The binder covered a mostly helical patch on the methionine synthase activation domain from Bacillota, where isoleucine, methionine and alanine side chains lay among lysines and acidic residues, with a short strand and loop alongside. All structures and binding changes described here were computed, and none was measured.

The target sequence: MIKETALKYLGHTGQNITEDMERLLDECVKEVRQVSQPKVISKRFDLSAEPLKIKDLDLCLPGEQLKDAFAQCTHCLLLGATLGITLERKIKYYGKINMTKAAVMDAVSSAYLEEYCDEYEEGLGYPNRTFRLCPGYGDIPLSFNREIARALDIGKRLGITLTPDNLMIPQKSMLGLIGIGAPKRKKQCGQCVMREDCPFRKRGQRCY

The starting design, a 73-residue helical minibinder: MTEQQEIALRFAYRFARGDAEEALEMLREAAETAEELGDEKYEEARELYDFLKDNFGDDPEALHEFFRRRAGV

Modelled complex:
Amino acid sequence: MIKETALKYLGHTGQNITEDMERLLDECVKEVRQVSQPKVISKRFDLSAEPLKIKDLDLCLPGEQLKDAFAQCTHCLLLGATLGITLERKIKYYGKINMTKAAVMDAVSSAYLEEYCDEYEEGLGYPNRTFRLCPGYGDIPLSFNREIARALDIGKRLGITLTPDNLMIPQKSMLGLIGIGAPKRKKQCGQCVMREDCPFRKRGQRCY
Amino acid sequence: MTEQQEIALRFAYRFARGDAEEALEMLREAAETAEELGDEKYEEARELYDFLKDNFGDDPEALHEFFRRRAGV
Repeated sequence: MIKETALKYLGHTGQNITEDMERLLDECVKEVRQVSQPKVISKRFDLSAEPLKIKDLDLCLPGEQLKDAFAQCTHCLLLGATLGITLERKIKYYGKINMTKAAVMDAVSSAYLEEYCDEYEEGLGYPNRTFRLCPGYGDIPLSFNREIARALDIGKRLGITLTPDNLMIPQKSMLGLIGIGAPKRKKQCGQCVMREDCPFRKRGQRCY
Repeated sequence: MTEQQEIALRFAYRFARGDAEEALEMLREAAETAEELGDEKYEEARELYDFLKDNFGDDPEALHEFFRRRAGV
């Protein structure tokens, strides 16, 4: 739920929140949905192993995290999404006049972007897929954003630009990878015999 | 620090993407704007900015470390 995810982003650890904060969260959810100009695109590519790479781009995938997560995958999706610059400008405006609301808007925006991407991915219809993996998390270098940006033409298609430090503008944007496994023969959850009660499954997340 | 000051500090550092000098500038601008608007929270915002400026304003590394410790979890 967007509100629960936003509270985590705000550093909430399970303590009760005030009625004023609950009201502010509700207002911010509504405003973020109204102000956002969400866009999402993806493109599917064939993978080859050893080295792990996207064949048509001759692009090696970096790091142990991708190597492990994509070990049984035949394809890779590259994805890009943004909530647009208008939302970012509004958060910056609130940062000047009401920094508490800015913080809540910021957290809700991150939660909304994640929800938007999750719903898009579900709609693509790949039941045997990894979770979305993003440059800058784990051992995937932030510089890999440039390879995804080139592959998807994100400037033209999404209005996303990269700083010299490989950070996205607008900030509420995502570039990521999803591994696509072979249908029907997937054994990863079955090999993890402990995990019918897996926290990732219960939250709508996958181990990979 | 008050809860509102903690929220402000964490937001500024996150929105500035870890640039402590930019985060400090954001806090300065928020305090000035609150004063201009007659916001009741002006004093809390000004106190936070003054504290950071007085203790870390001439030492970018110390400023960054203070933000990192409190905003980084």

Each variant was made from the best design so far, called the parent.

The first substitution was T33V, in the binder's second helix, where threonine lay against the target's K96 and I97. Checked in silico, it looked like a wash, and the parent stayed. Valine kept the same contacts, suggesting that a similarly branched side chain could serve here without the hydroxyl.

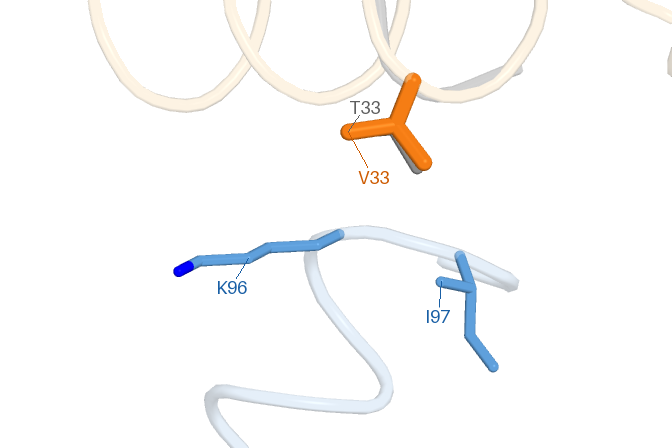
T33V beside target K96 and I97, with the old side chain in gray, the new one in orange and the target's residues in blue. Throughout, dashed lines are the polar contacts of just the one model drawn; the text follows the consensus of the predictions, so the two can differ.

F11V changed a first-helix phenylalanine whose ring sat among the target's I91, G95, M99, A102, A103 and D106. Once valine was in the sequence, predicted affinity was far lower, and the variant was dropped. The binder could no longer be placed reliably on the target. Valine was probably too short to fill this largely nonpolar hollow.

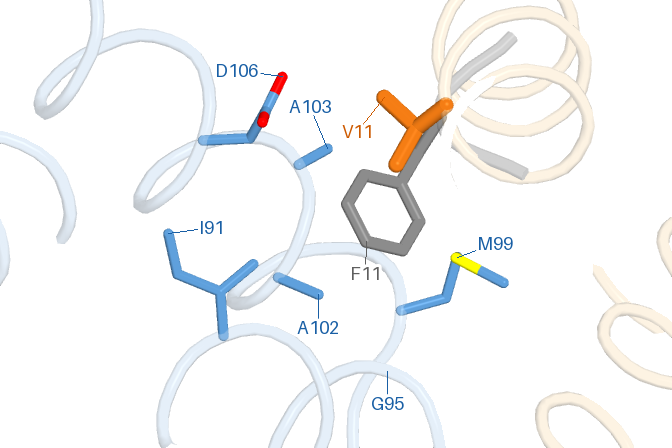
F11V with target I91, G95, M99, A102, A103 and D106.

Q4N shortened a glutamine near the start of the first helix that hydrogen-bonded to target T100. The predicted outcome was essentially no change in affinity, so glutamine stayed. Asparagine only grazed T100, while binder T33 gained a hydrogen bond to the backbone of target K96 and binder F11 lost contact with target G95. Either the original bond was worth little or these shifts offset its loss.

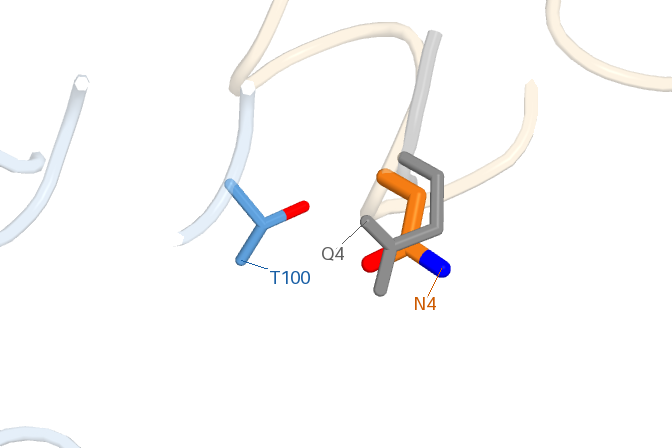
Q4N beside target T100.

A8V/F11L/F15Q altered successive turns of the first helix. A8 had touched target M99, F11 had occupied its hollow, and F15 had rested against target I91, K92 and Q171, with a backbone hydrogen bond to Q171. In silico this looked like a severe downgrade, and it was discarded. No dependable bound arrangement emerged. Removing both aromatic rings plausibly cost too much buried surface, though no single substitution could be blamed.

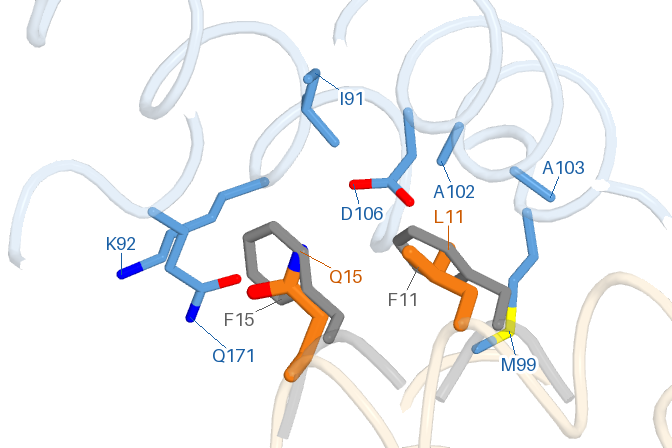
F11L and F15Q with target I91, K92, M99, A102, A103, D106 and Q171.

I7M/L27I involved both of the first two helices. I7 had only brushed target T100 and A103, while L27 had leaned on target M99. With the pair in place, computed affinity was higher, and this variant became the parent. M7 settled against target M21 and A103, I27 made only light contact with M99, and binder Q4 lost its hydrogen bond to T100. Methionine's longer, flexible chain may have reached nonpolar surface that isoleucine could not, but neither substitution was tested alone.

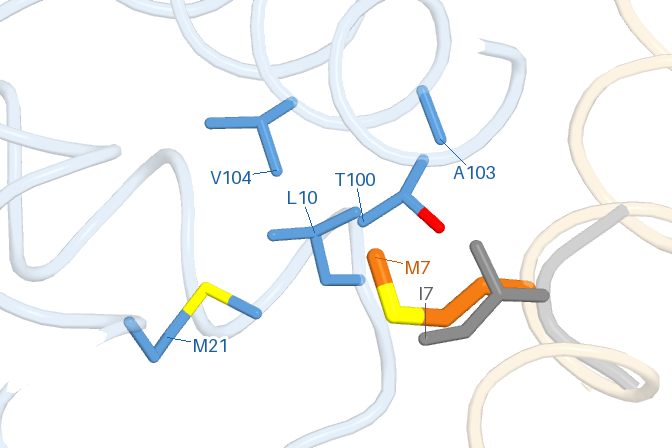
I7M with target L10, M21, T100, A103 and V104.

Next came R10M/K41E/F67Y. R10, in the first helix, had skimmed target L10, whereas K41 in a loop and F67 in the fourth helix had no lasting contact with the target. The prediction was a loss of affinity, and the parent was retained. None of the new side chains engaged the target consistently. Binder R14 lost its packing and salt bridge with target D106, along with a hydrogen bond to target Q171. Those losses may have outweighed new hydrogen bonds from binder E3 to target H12 and from binder T33 to the target's K96 backbone.

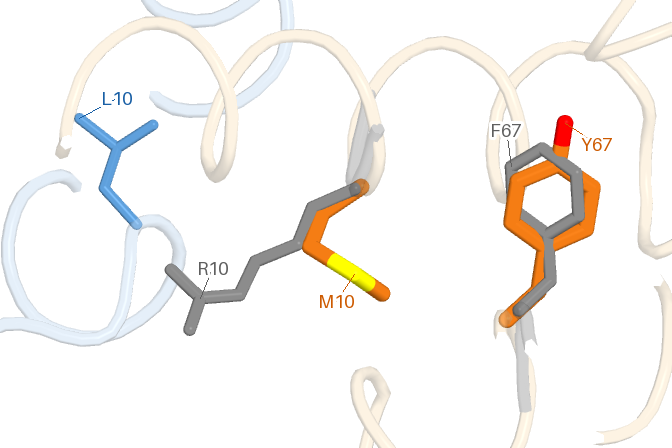
R10M and F67Y, with target L10.

In A8L/L37R/D50N, the alanine had touched target M99, the second-helix leucine had just reached target I97, and the third-helix aspartate had no regular partner on the target. Checked computationally, the set looked like an upgrade, and all three were carried forward. L8 kept the M99 contact, R37 remained marginal at I97, and N50 stayed out of the interface.

Elsewhere, binder M7 traded target M21 for L10, binder T33 hydrogen-bonded to the target's K96 backbone, and binder Y42 met target N98, while binder F11 lost target G95. Leucine suits a helix and could cover more of M99 than alanine, which offered one explanation, although the gain belonged to the set as a whole.

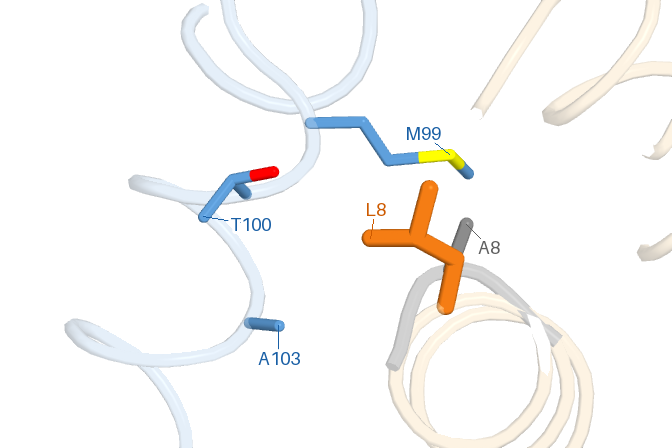
A8L with target M99, T100 and A103.

F11L/E29D replaced the ring lying among target I91, M99, A102, A103 and D106, and shortened a second-helix glutamate that grazed target K96. Once both were in, expected affinity fell steeply, and the variant was set aside. The complex could not be modelled with confidence. Given the F11V result, position 11 was the likelier cause: leucine is hydrophobic too, but apparently could not stand in for a broad, flat ring.

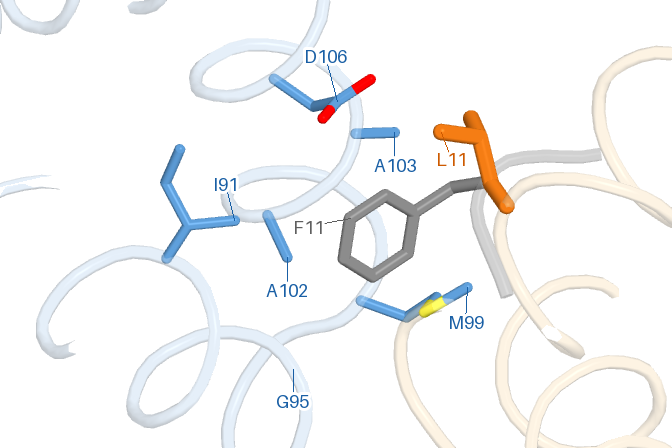
F11L with target I91, G95, M99, A102, A103 and D106.

F15Y added a hydroxyl to the binder ring that now lay against target E88, I91, K92 and Q171. The predicted outcome was weaker binding, so phenylalanine stayed. Tyrosine kept the contacts with I91, K92 and Q171 but exchanged packing against E88 for a hydrogen bond to its backbone. A hydroxyl must shed water to enter an interface, and the new bond perhaps failed to repay that cost.

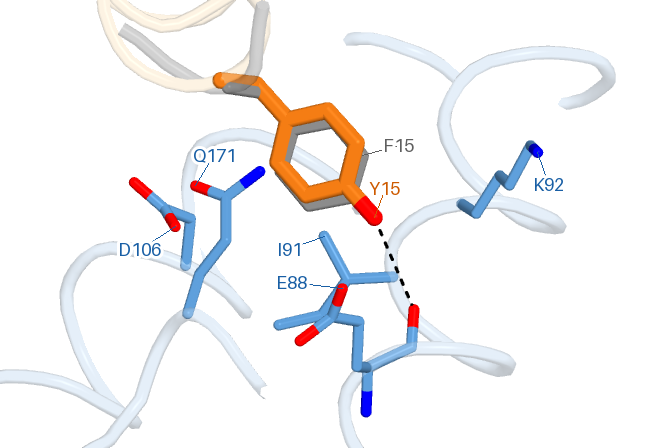
F15Y with target E88, I91, K92, D106 and Q171.

L8Y/E29S changed the leucine resting on target M99 and the glutamate at the fringe of target K96. In silico it looked like a downgrade and was not kept. Y8 touched both M99 and T100 on the target and hydrogen-bonded to T100, while S29 still brushed K96, so the contacts did not explain the loss. Tyrosine may have been too bulky or polar, or removing a negative charge near K96 may have mattered.

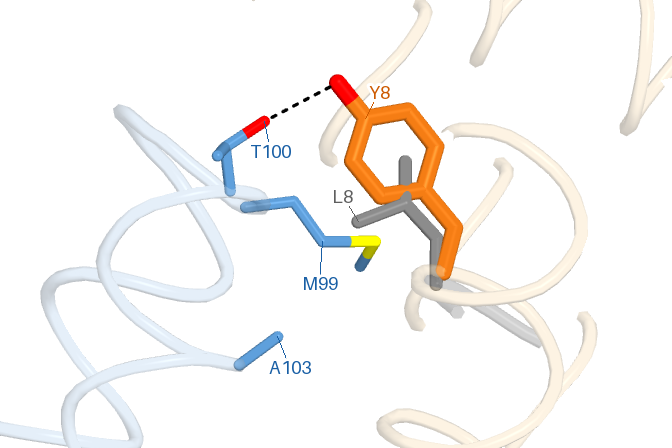
L8Y with target M99, T100 and A103.

F15Y/T33S revisited the ring beside target E88, I91, K92 and Q171, and trimmed the threonine that contacted target K96 and I97. With these in the sequence, modelled affinity was much lower, and the parent stood. Y15 again bonded to the E88 backbone but now also lost K92. S33 kept the hydrogen bond to the K96 backbone yet gave up packing against K96 and I97, although binder R37 closed in on I97. Since the pair fared worse than F15Y alone, threonine's methyl group probably supplied useful packing, consistent with valine being tolerated there.

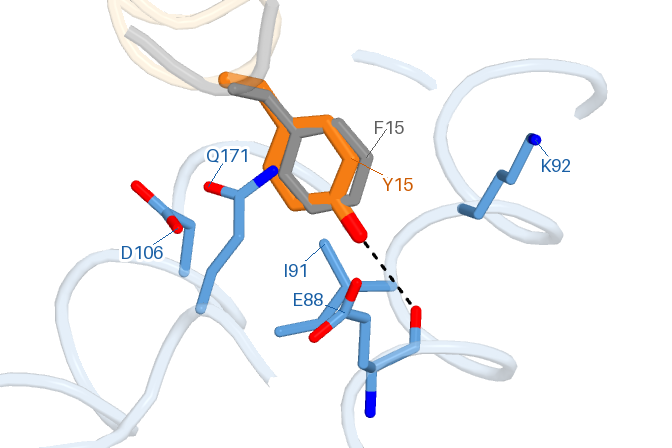
F15Y, from the F15Y/T33S variant, with target E88, I91, K92, D106 and Q171.

H64E put an acid in place of a fourth-helix histidine that had no persistent target contact. The prediction was for about the same affinity, and histidine was retained. Glutamate did not engage the target either, which presumably explained the indifference.

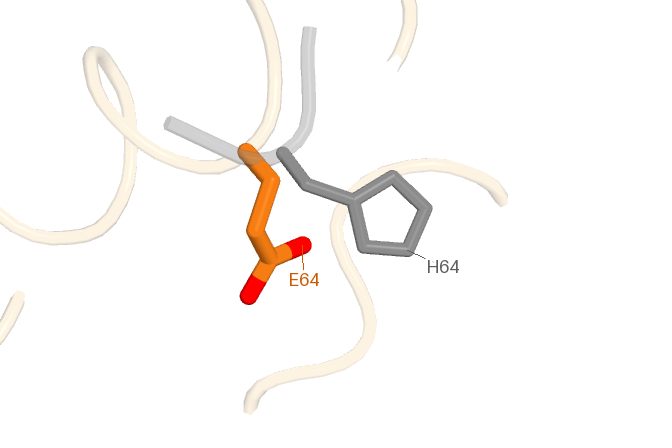
H64E, with no target residue near enough to be drawn.

F15K/A30W/T33F changed the ring beside target E88, I91, K92 and Q171, a second-helix alanine against target M99, and the threonine against target K96 and I97. Checked in silico, it looked like a major downgrade and was rejected. There was no trustworthy placement from which to read contacts. Lysine could have been repelled by K92, and the large aromatics could have crowded sites that had held small residues, but these effects could not be separated.

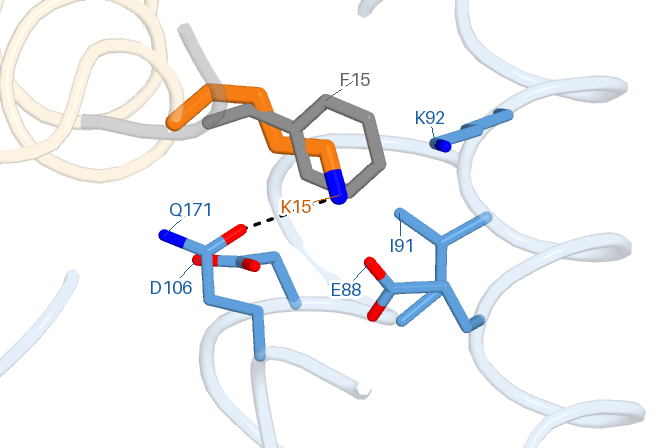
F15K with target E88, I91, K92, D106 and Q171.

F67Y was then tried alone, at a fourth-helix position without sustained target contact. Once tyrosine was in, predicted affinity was higher, and the variant became the parent. Y67 also stayed clear of the target, so the contacts gave no explanation; an effect on the binder's own fold was possible. The result cast suspicion on R10M or K41E in the earlier combination, although that had been built on a different parent.

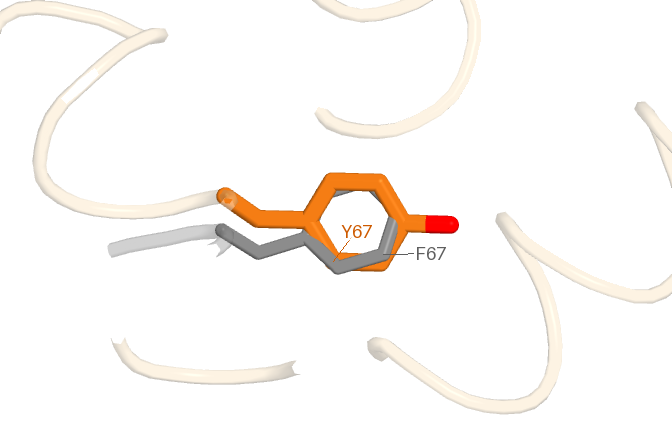
F67Y, with no target residue near enough to be drawn.

K41E/K53L/H64E changed residues in a loop, the third helix and the fourth helix, none in regular contact with the target. The predicted outcome was a large loss of affinity, and the variant was dropped. The new side chains stayed out of the interface, while binder Q4 gained a hydrogen bond to target T100 and binder Y42 reached target I97, neither of which accounted for the loss. H64E alone had been neutral on the previous parent, so losing one or both lysines, or the combined shift toward negative charge, seemed the likelier cause.

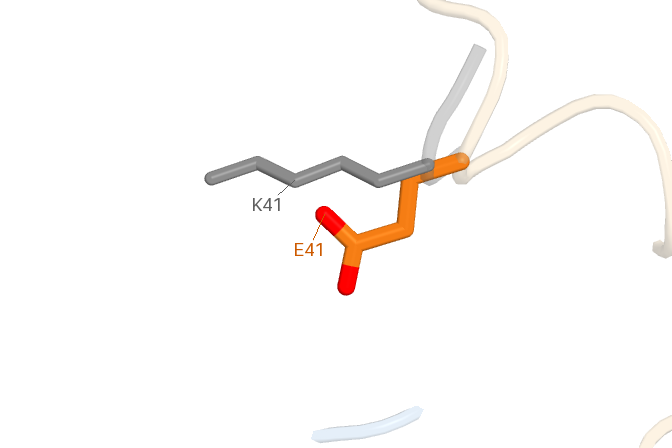
K41E, with no target residue near enough to be drawn.

The best design overall carried I7M/A8L/L27I/L37R/D50N/F67Y. It had a confidently modelled interface and was predicted to bind far better than the starting design.

Its sequence: MTEQQEMLLRFAYRFARGDAEEALEMIREAAETAEERGDEKYEEARELYNFLKDNFGDDPEALHEFYRRRAGV

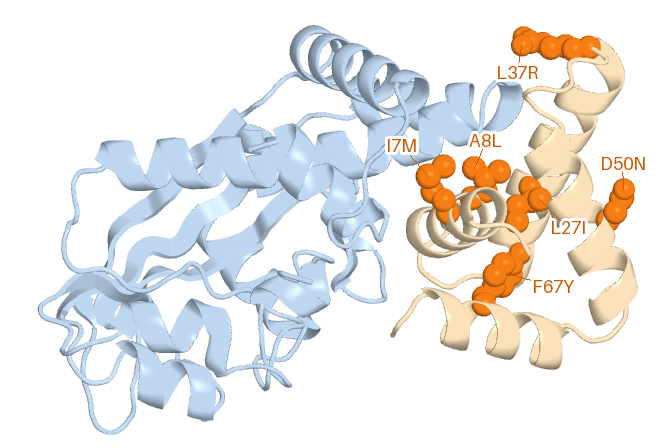
The whole final complex, with the target in pale blue, the binder in pale orange and side chains that differ from the start as orange spheres.

Against this target, the predictions favored a first helix presenting two phenylalanines: F11 in the hollow formed by target I91, M99, A102, A103 and D106, and F15 against target E88, I91, K92 and Q171. Around them, the best design used nonpolar side chains of small to moderate size, with binder M7 reaching target L10, T100 and A103, and binder L8, I27 and A30 surrounding target M99. Binder position 33 suited a small branched residue, threonine or valine, against target K96 and I97. Binder arginines supplied polar contacts, though their individual worth was untested: R10 to the target's L10 backbone, R14 to its D106 and Q171, and R17 to its M168 backbone.

The predictions disfavored shrinking binder F11, making position 15 more polar, and probably trimming position 33 to serine. Combinations that put aromatics at binder positions 8, 30 or 33, or included K41E, also fared poorly, while tyrosine at 67 helped without touching the target. Extra hydrogen bonds to the target did not by themselves bring a predicted gain, and well-fitted nonpolar packing appeared to matter more.